Target, the Veg protein of Clostridium: MELNKTIATIKKDIQNHLGEKVTLKANGGRKKILVNDGVIESVHPSIFVVRLENDTQRTVTYSYSDVLTKTVLLYYPV

Starting binder, a nanobody (VHH): EVQLVESGGGLVQAGGSLRLSCVASGIISSDSRLAWYRQPPGNERDWVATININGPYYADSVKGRFTVSRDNAKNTLYLQMNSLEPEDTATYYCWDRDNKIWGQGTLVTVSS

Structure prediction before any mutation:
Amino acid sequence: MELNKTIATIKKDIQNHLGEKVTLKANGGRKKILVNDGVIESVHPSIFVVRLENDTQRTVTYSYSDVLTKTVLLYYPV
Amino acid sequence: EVQLVESGGGLVQAGGSLRLSCVASGIISSDSRLAWYRQPPGNERDWVATININGPYYADSVKGRFTVSRDNAKNTLYLQMNSLEPEDTATYYCWDRDNKIWGQGTLVTVSS
Repeated sequence: MELNKTIATIKKDIQNHLGEKVTLKANGGRKKILVNDGVIESVHPSIFVVRLENDTQRTVTYSYSDVLTKTVLLYYPV
Repeated sequence: EVQLVESGGGLVQAGGSLRLSCVASGIISSDSRLAWYRQPPGNERDWVATININGPYYADSVKGRFTVSRDNAKNTLYLQMNSLEPEDTATYYCWDRDNKIWGQGTLVTVSS
């Protein structure tokens, strides 16, 4: 199914970057952009967790649906 | 140029243990980004475990039972599988993310 395949592709991409740096840009509407740098710390069936580089005691959690709907954008350094 | 060859698969009873090996023709180091995936019969390939410079990572379904490790001197990636369950039945593949190379796979069958 188209939607399930798209979620599966997003999940695979995130899994391939476990333990690697990522930039998260949360597109909050009304031209708000929240930018966080972190390391992908874990992946789970519906969600993934990023540990923030600027405060390693803190994590943020997003669902794969959040990526699908572009609620959060992921950028990987090359 | 880099090749990966898995071995160690076989038939094992539930509750048993098995150690898979993946020998690389290239050099493996602490910076290498390596993973195990598995493909159950009739299903898509699923992620199992990853090892890179920041540590090992595991899928929830195998956490506490499986251990990924590497021996850089032997250019070998390992997957120690304990407390095996029938759901672990699959062809297991190693993945080298740096070179984007899959191994050919080794079959693990867990009988009840």

The site on the target comprised the helical residues K12, D13, Q15, N16 and H17, the strand residues G19, E20 and V43, and the loop residues L18 and V78. Residues are numbered sequentially along each chain, without an antibody numbering scheme. All structures and binding effects were computed rather than measured, and experiments might show otherwise.

Each trial made one or more substitutions in the working design, the best binder up to that point, and was compared with it. The starting nanobody, which could not be placed reliably on the target, was the first working design.

## Trial 1: Y57R

Introducing Y57R in CDR2 brought a decline in predicted binding. An aromatic ring gave way to a flexible, positively charged chain, but neither design had a dependable pose from which to read a cause.

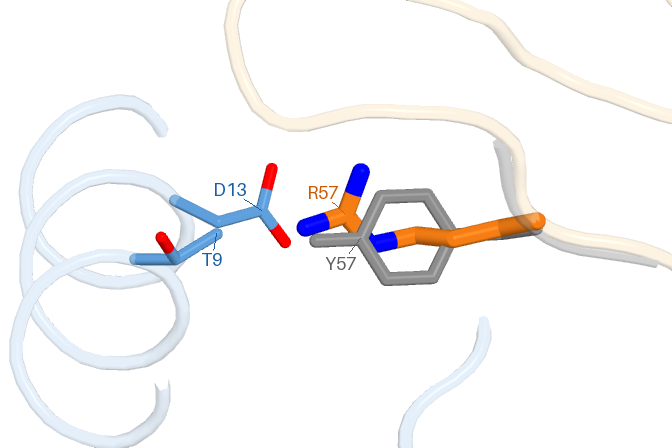
Y57R near target T9 and D13, with the old binder overlaid on the new pose (old side chain gray, new side chain orange, target residues blue). Dashes in these pictures mark polar contacts in a single prediction; some don't hold up in repeat predictions, and the text doesn't count them.

## Trial 2: Y57L

In the presence of Y57L, modelled binding appeared diminished. Leucine kept some hydrophobic bulk while giving up the ring and hydroxyl. The placement remained uncertain, so no contact could account for the result.

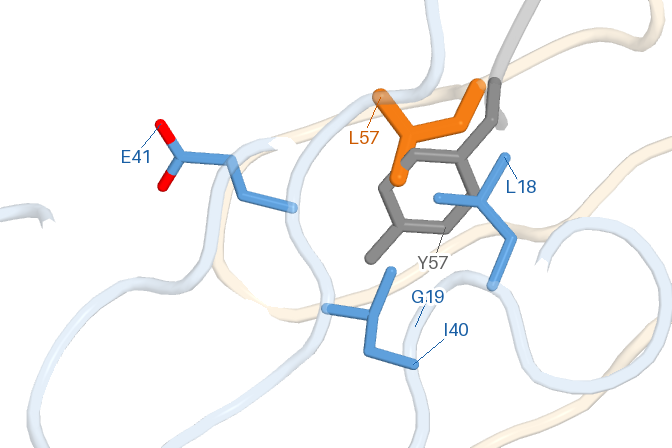
Y57L with target L18, G19, I40 and E41.

## Trial 3: R33K, T50V, N52H and W95T

The variant carrying R33K, T50V, N52H and W95T showed a loss in predicted affinity. These substitutions spanned all three CDRs, and their effects could be neither separated nor traced to a reliable interface.

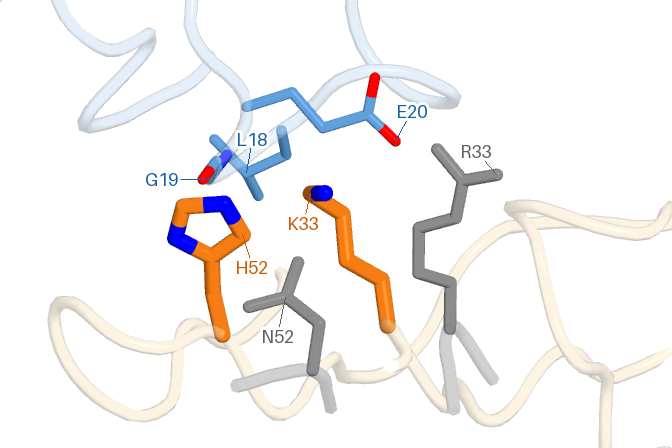
N52H and R33K beside target L18, G19 and E20.

## Trial 4: Y57E

Introducing Y57E lowered predicted binding, again without a trustworthy pose. Basic, aliphatic and acidic replacements had all fared worse than tyrosine, suggesting a preference for an aromatic residue. The starting nanobody remained the working design.

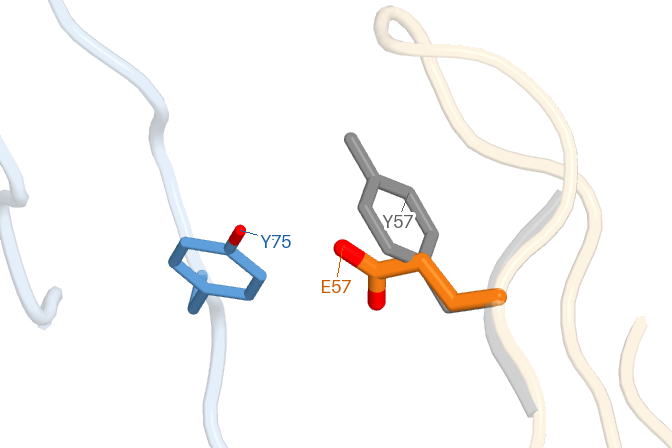
Y57E near target Y75, with the old binder overlaid on the new pose.

## Trial 5: R97N

With R97N in CDR3, predicted binding appeared greatly enhanced. The nanobody now adopted a well-defined pose, in which N97 hydrogen-bonded to target D13 and packed against target N16. A short, neutral amide can both donate and accept hydrogen bonds, and it probably fitted this polar helix better than the long arginine. R97N was carried forward.

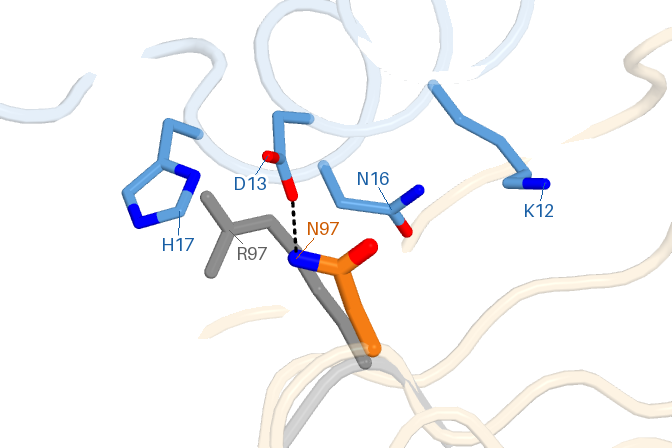
R97N with target K12, D13, N16 and H17, the old binder overlaid on the new pose.

## Trial 6: N97L

The N97L variant showed a large loss in predicted affinity and could no longer be placed with confidence. Leucine is close to asparagine in size but cannot offer a side-chain hydrogen bond to target D13, which suggested that polarity mattered here.

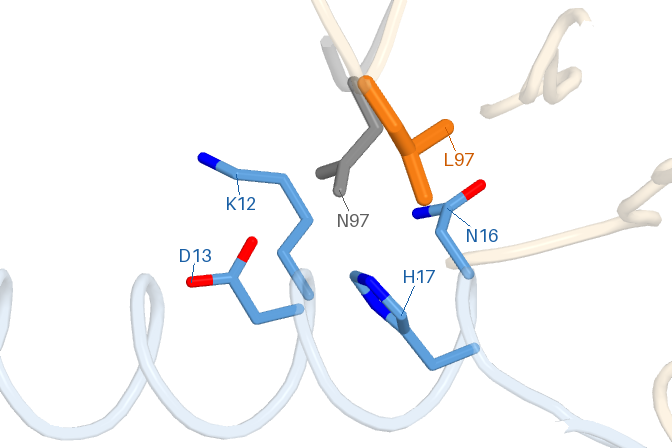
N97L overlaid on the earlier pose, near target D13 and N16.

## Trial 7: A35R

Introducing A35R in CDR1 caused a steep decline in computed binding. Alanine had only grazed target N16, and with arginine the pose became uncertain. There may have been too little room against the helix for a long, charged side chain.

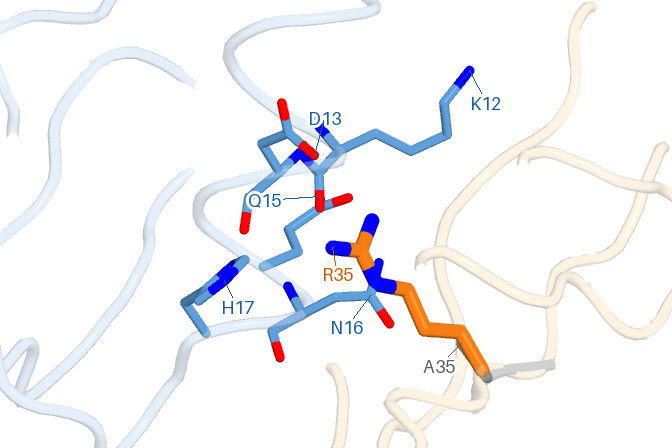
A35R overlaid on the earlier pose, near target Q15, N16 and H17.

## Trial 8: I53R

In the presence of I53R in CDR2, predicted binding appeared enhanced. Isoleucine had made only marginal contact with target E20, whereas arginine formed a salt bridge with it. The added reach and complementary charge plausibly explained the gain, and I53R joined R97N in the working design.

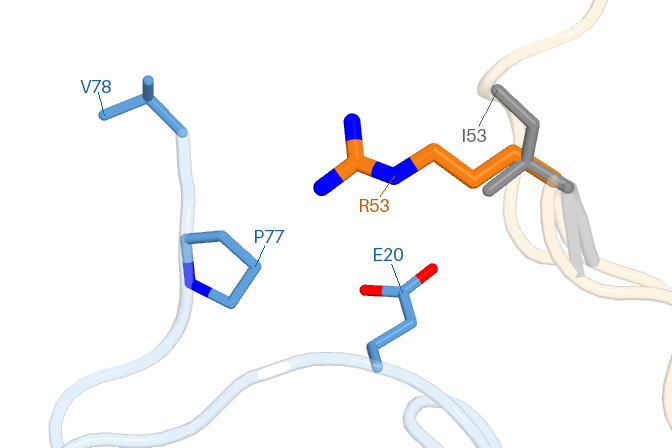
I53R with target E20, P77 and V78.

## Trial 9: R33K, R53I, Y57F and N97R

The variant combining R33K, R53I, Y57F and N97R showed a large loss in predicted affinity. Binder R33 had hydrogen-bonded to target H17 and formed a salt bridge with target E20; K33 bonded instead to the backbone of target N16 and L18. I53 made no stable contact, while F57 stayed against target L18 and G19 without tyrosine's hydrogen bond to the L18 backbone. R97 exchanged the bond to target D13 for one to the target N16 backbone and a salt bridge with E20.

Elsewhere, binder Y37 lost contacts with target K12 and Q15, and binder T50 lost its bond to target N16, although binder D60 gained one to target H44. Reversing both earlier improvements probably contributed, but no substitution was isolated.

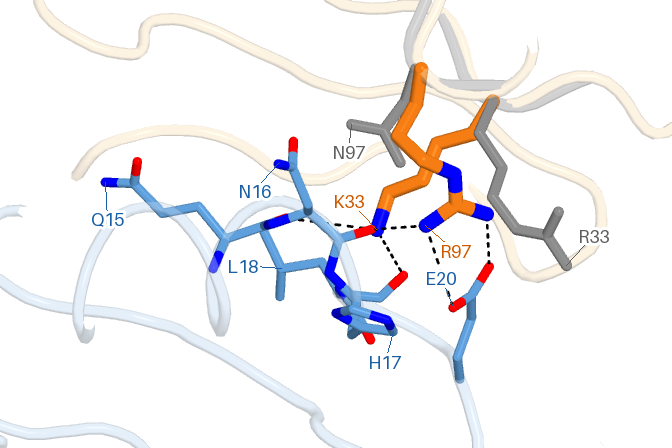
R33K and N97R with target N16, H17, L18 and E20, the old binder overlaid on the new pose.

## Trial 10: N97Y

Introducing N97Y sharply reduced predicted binding and left no reliable pose. Tyrosine can form hydrogen bonds, but its hydroxyl lies at the end of a bulky ring, probably too far out to reproduce asparagine's fit against target D13 and N16.

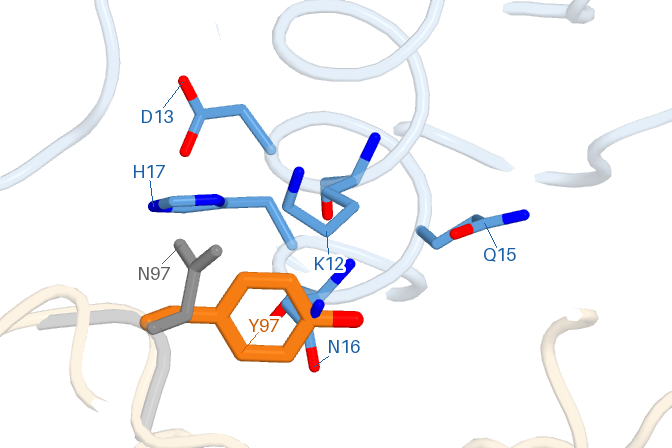
N97Y overlaid on the earlier pose, near target D13 and N16.

## Trial 11: N52Y

With N52Y in CDR2, modelled binding appeared greatly diminished. N52 had hydrogen-bonded to the backbone of target N16 and L18 and rested against target E20, whereas the variant had no settled placement. Bonds to a backbone require a close approach, which the larger ring may have prevented.

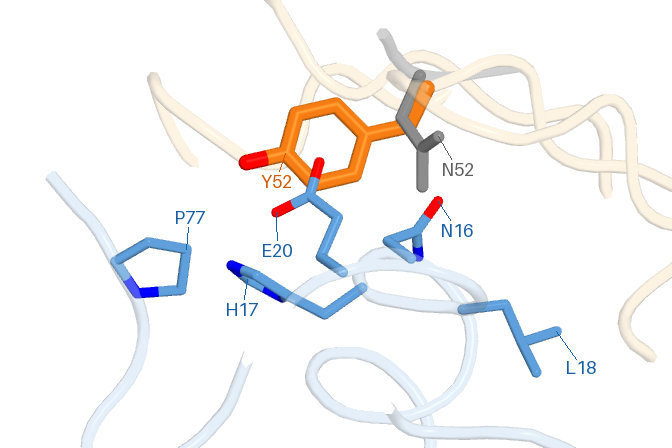
N52Y overlaid on the earlier pose, near target N16, L18 and E20.

## Trial 12: R33T, A35T, N54Q and K100S

The variant carrying R33T, A35T, N54Q and K100S suffered a large loss in computed affinity. In the working design, R33 and K100 formed salt bridges with target E20 and D13, respectively, N54 bonded to the backbone of target G19, and A35 brushed target N16. Removing positive charges opposite acidic residues was a plausible cause, but the pose was uncertain and the individual effects were unresolved.

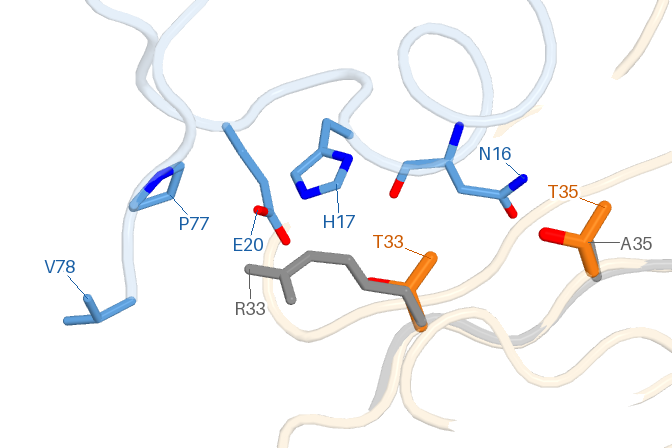
R33T and A35T overlaid on the earlier pose, near target N16, H17 and E20.

## Trial 13: Y57S

Introducing Y57S produced a steep decline in predicted binding. Tyrosine had covered target L18 and G19 and hydrogen-bonded to the L18 backbone; serine retained only the packing against L18. Binder N54 also lost its bond to the target G19 backbone, suggesting that the ring both supplied contact surface and steadied the neighbouring part of CDR2.

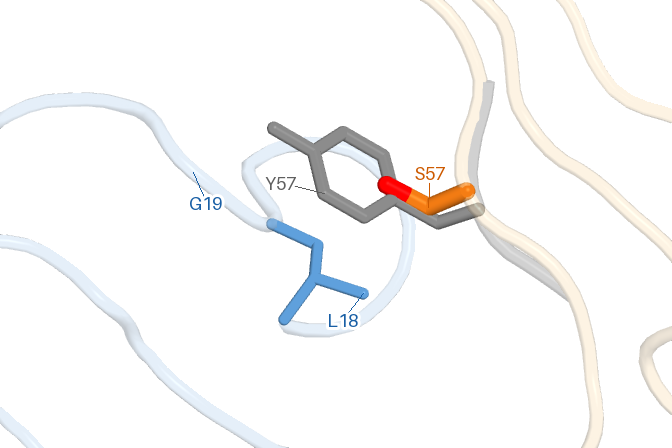
Y57S beside target L18 and G19.

## Trial 14: R33A, A35T, W95E and K100D

In the presence of R33A, A35T, W95E and K100D, predicted binding appeared greatly diminished. A33 contacted target Q15 and N16 but lacked arginine's links to H17 and E20, and T35 only skimmed target Q15. The packing of W95 against target K12 gave way to faint contacts with K11 and Q15, and the salt bridge from position 100 to target D13 disappeared.

The pose shifted, moving binder Y37 from target K12 and N16 toward K11 and P45, and binder W47 from target Q15 toward S42. The more negative charge and the loss of large side chains may both have contributed.

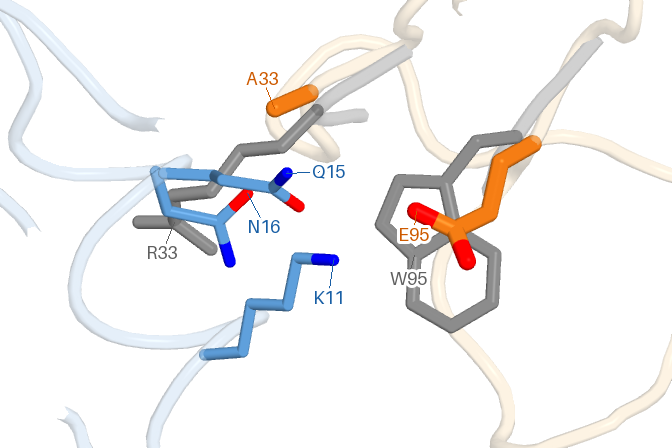
R33A and W95E with target K11, Q15 and N16, the old binder overlaid on the new pose.

## Trial 15: N52K

The N52K variant showed a loss in predicted affinity. Lysine kept the bonds to the backbone of target N16 and L18 and added a salt bridge with target E20, while binder N97 gained a bond to target N16. However, binder R33 lost its bond to target H17, and binder N54 no longer packed against target G19. With binder R33 and R53 already paired with that glutamate, another positive charge may have added little while disturbing its neighbours.

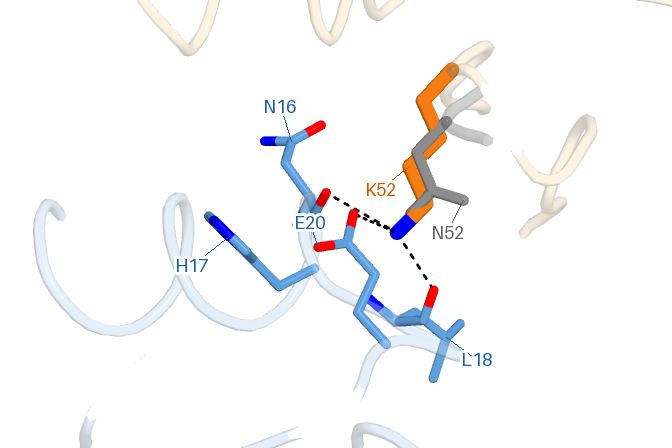
N52K with target N16, H17, L18 and E20.

## Trial 16: N97E

Introducing N97E weakened predicted binding. Glutamate lay against target D13, N16 and H17, but replaced the hydrogen bond to D13 with a close approach of like charges, which was probably repulsive. Binder T50 gained a bond to the target Q15 backbone, while binder R33, N52 and Y57 each lost some packing. The working design still carried only I53R and R97N.

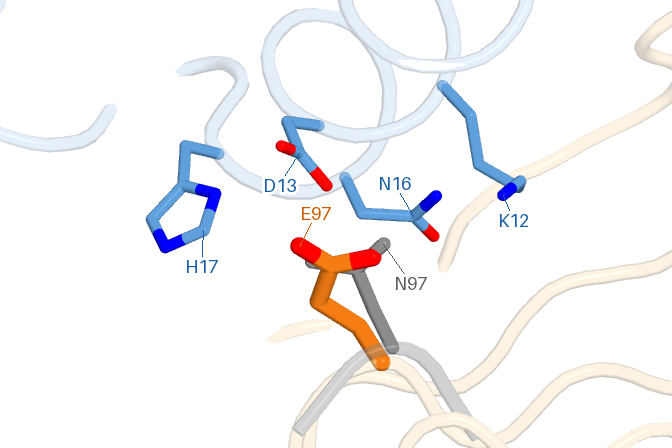
N97E with target K12, D13, N16 and H17.

## Trial 17: S32A, A35S, P56I and Y57F

With S32A, A35S, P56I and Y57F together, predicted binding appeared enhanced. S35 turned a glancing contact with target N16 into a hydrogen bond. F57 preserved the packing against target L18 and G19 without the backbone bond, suggesting that tyrosine's hydroxyl was dispensable here. Binder positions 32 and 56 had no persistent target contact before or after.

Binder T50 moved its hydrogen bond from target N16 to the Q15 backbone, and binder N54 gained packing against target E20. The serine bond was a plausible contributor, although the gain could be assigned only to the whole set. All four substitutions entered the working design.

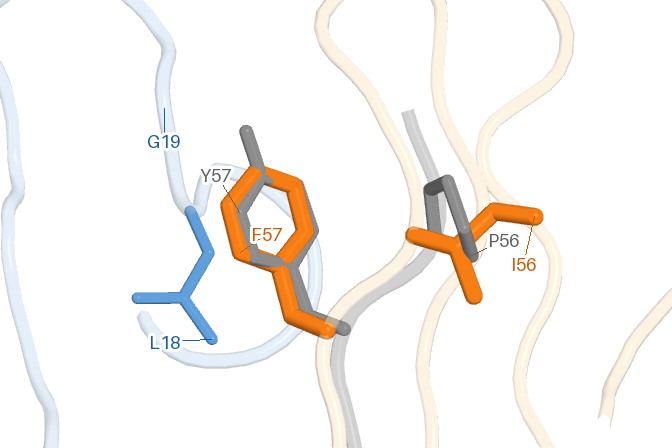
Y57F and P56I with target L18 and G19.

## Trial 18: S35A, R53P, I56P and N97R

The variant combining S35A, R53P, I56P and N97R showed a large loss in predicted affinity and had no dependable pose. It removed the side chains of S35 and N97, which had bonded to target N16 and D13, respectively. R53 by now only brushed target E20 and V78, and I56 made no lasting contact, but prolines there could have altered the CDR2 backbone. These possible causes could not be separated.

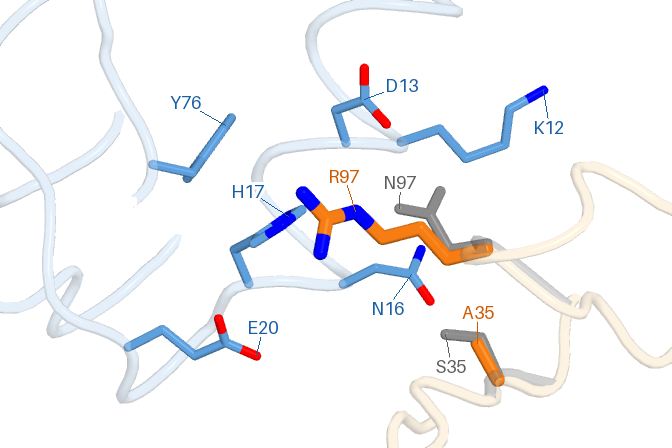
N97R and S35A overlaid on the earlier pose, near target D13, N16 and H17.

## Trial 19: W95Q

Introducing W95Q in CDR3 brought a steep decline in predicted binding. Tryptophan had packed against target K12, and without it the placement became unreliable. The broad indole ring probably gave the lysine chain a surface that glutamine could not supply. W95 was retained.

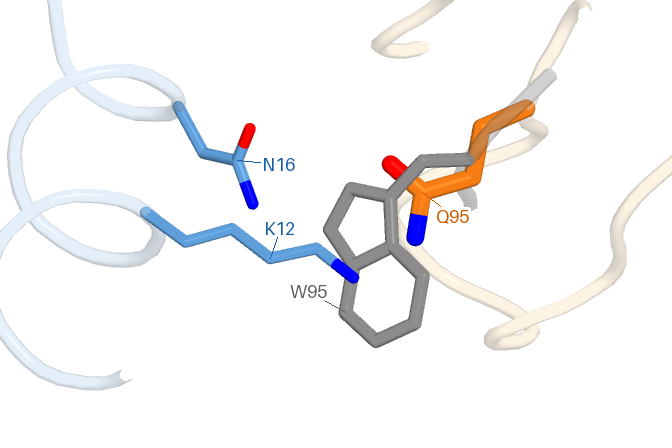
W95Q beside target K12 and N16.

## The final design and the target's preferences

The best design overall came from trial 17 and carried S32A, A35S, I53R, P56I, Y57F and R97N. It was predicted to bind far better than the starting nanobody, through a confidently modelled interface.

Final sequence: EVQLVESGGGLVQAGGSLRLSCVASGIISSDARLSWYRQPPGNERDWVATINRNGIFYADSVKGRFTVSRDNAKNTLYLQMNSLEPEDTATYYCWDNDNKIWGQGTLVTVSS

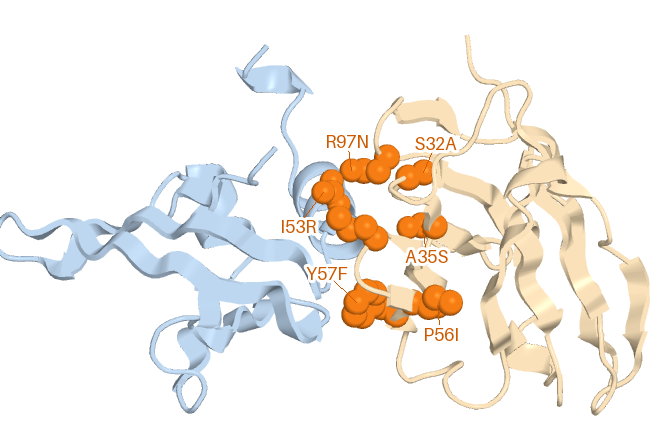
The final complex, with the target in pale blue, the binder in pale orange and side chains that differ from the start as orange spheres.

Against target D13 and N16, the predictions favored compact, polar side chains. Asparagine at binder position 97 had the clearest support, outperforming arginine, leucine, tyrosine and glutamate. Binder S35 bonded to target N16, although its benefit was never isolated, and binder T50 and N52 engaged the nearby target backbone.

Around this polar centre, the predictions favored aromatic surfaces: tryptophan at binder position 95 against target K12, and phenylalanine or tyrosine at position 57 over target L18 and G19. Framework residues, which were never varied, extended this packing, with binder Y37 and W102 against target K12 and binder W47 against target Q15, L18 and V43.

The favored designs also kept positive partners for the acidic residues, with binder R33 at target E20 and H17 and binder K100 at target D13, although both were changed only in combinations. Arginine at position 53 improved predicted binding when introduced, but its salt bridge did not persist in the final model.

The predictions disfavored long or bulky replacements at binder positions 35, 52 and 97, negative charge beside target D13, and removal of the rings at positions 57 and 95. An added salt bridge did not ensure better predicted binding when neighbouring contacts were lost.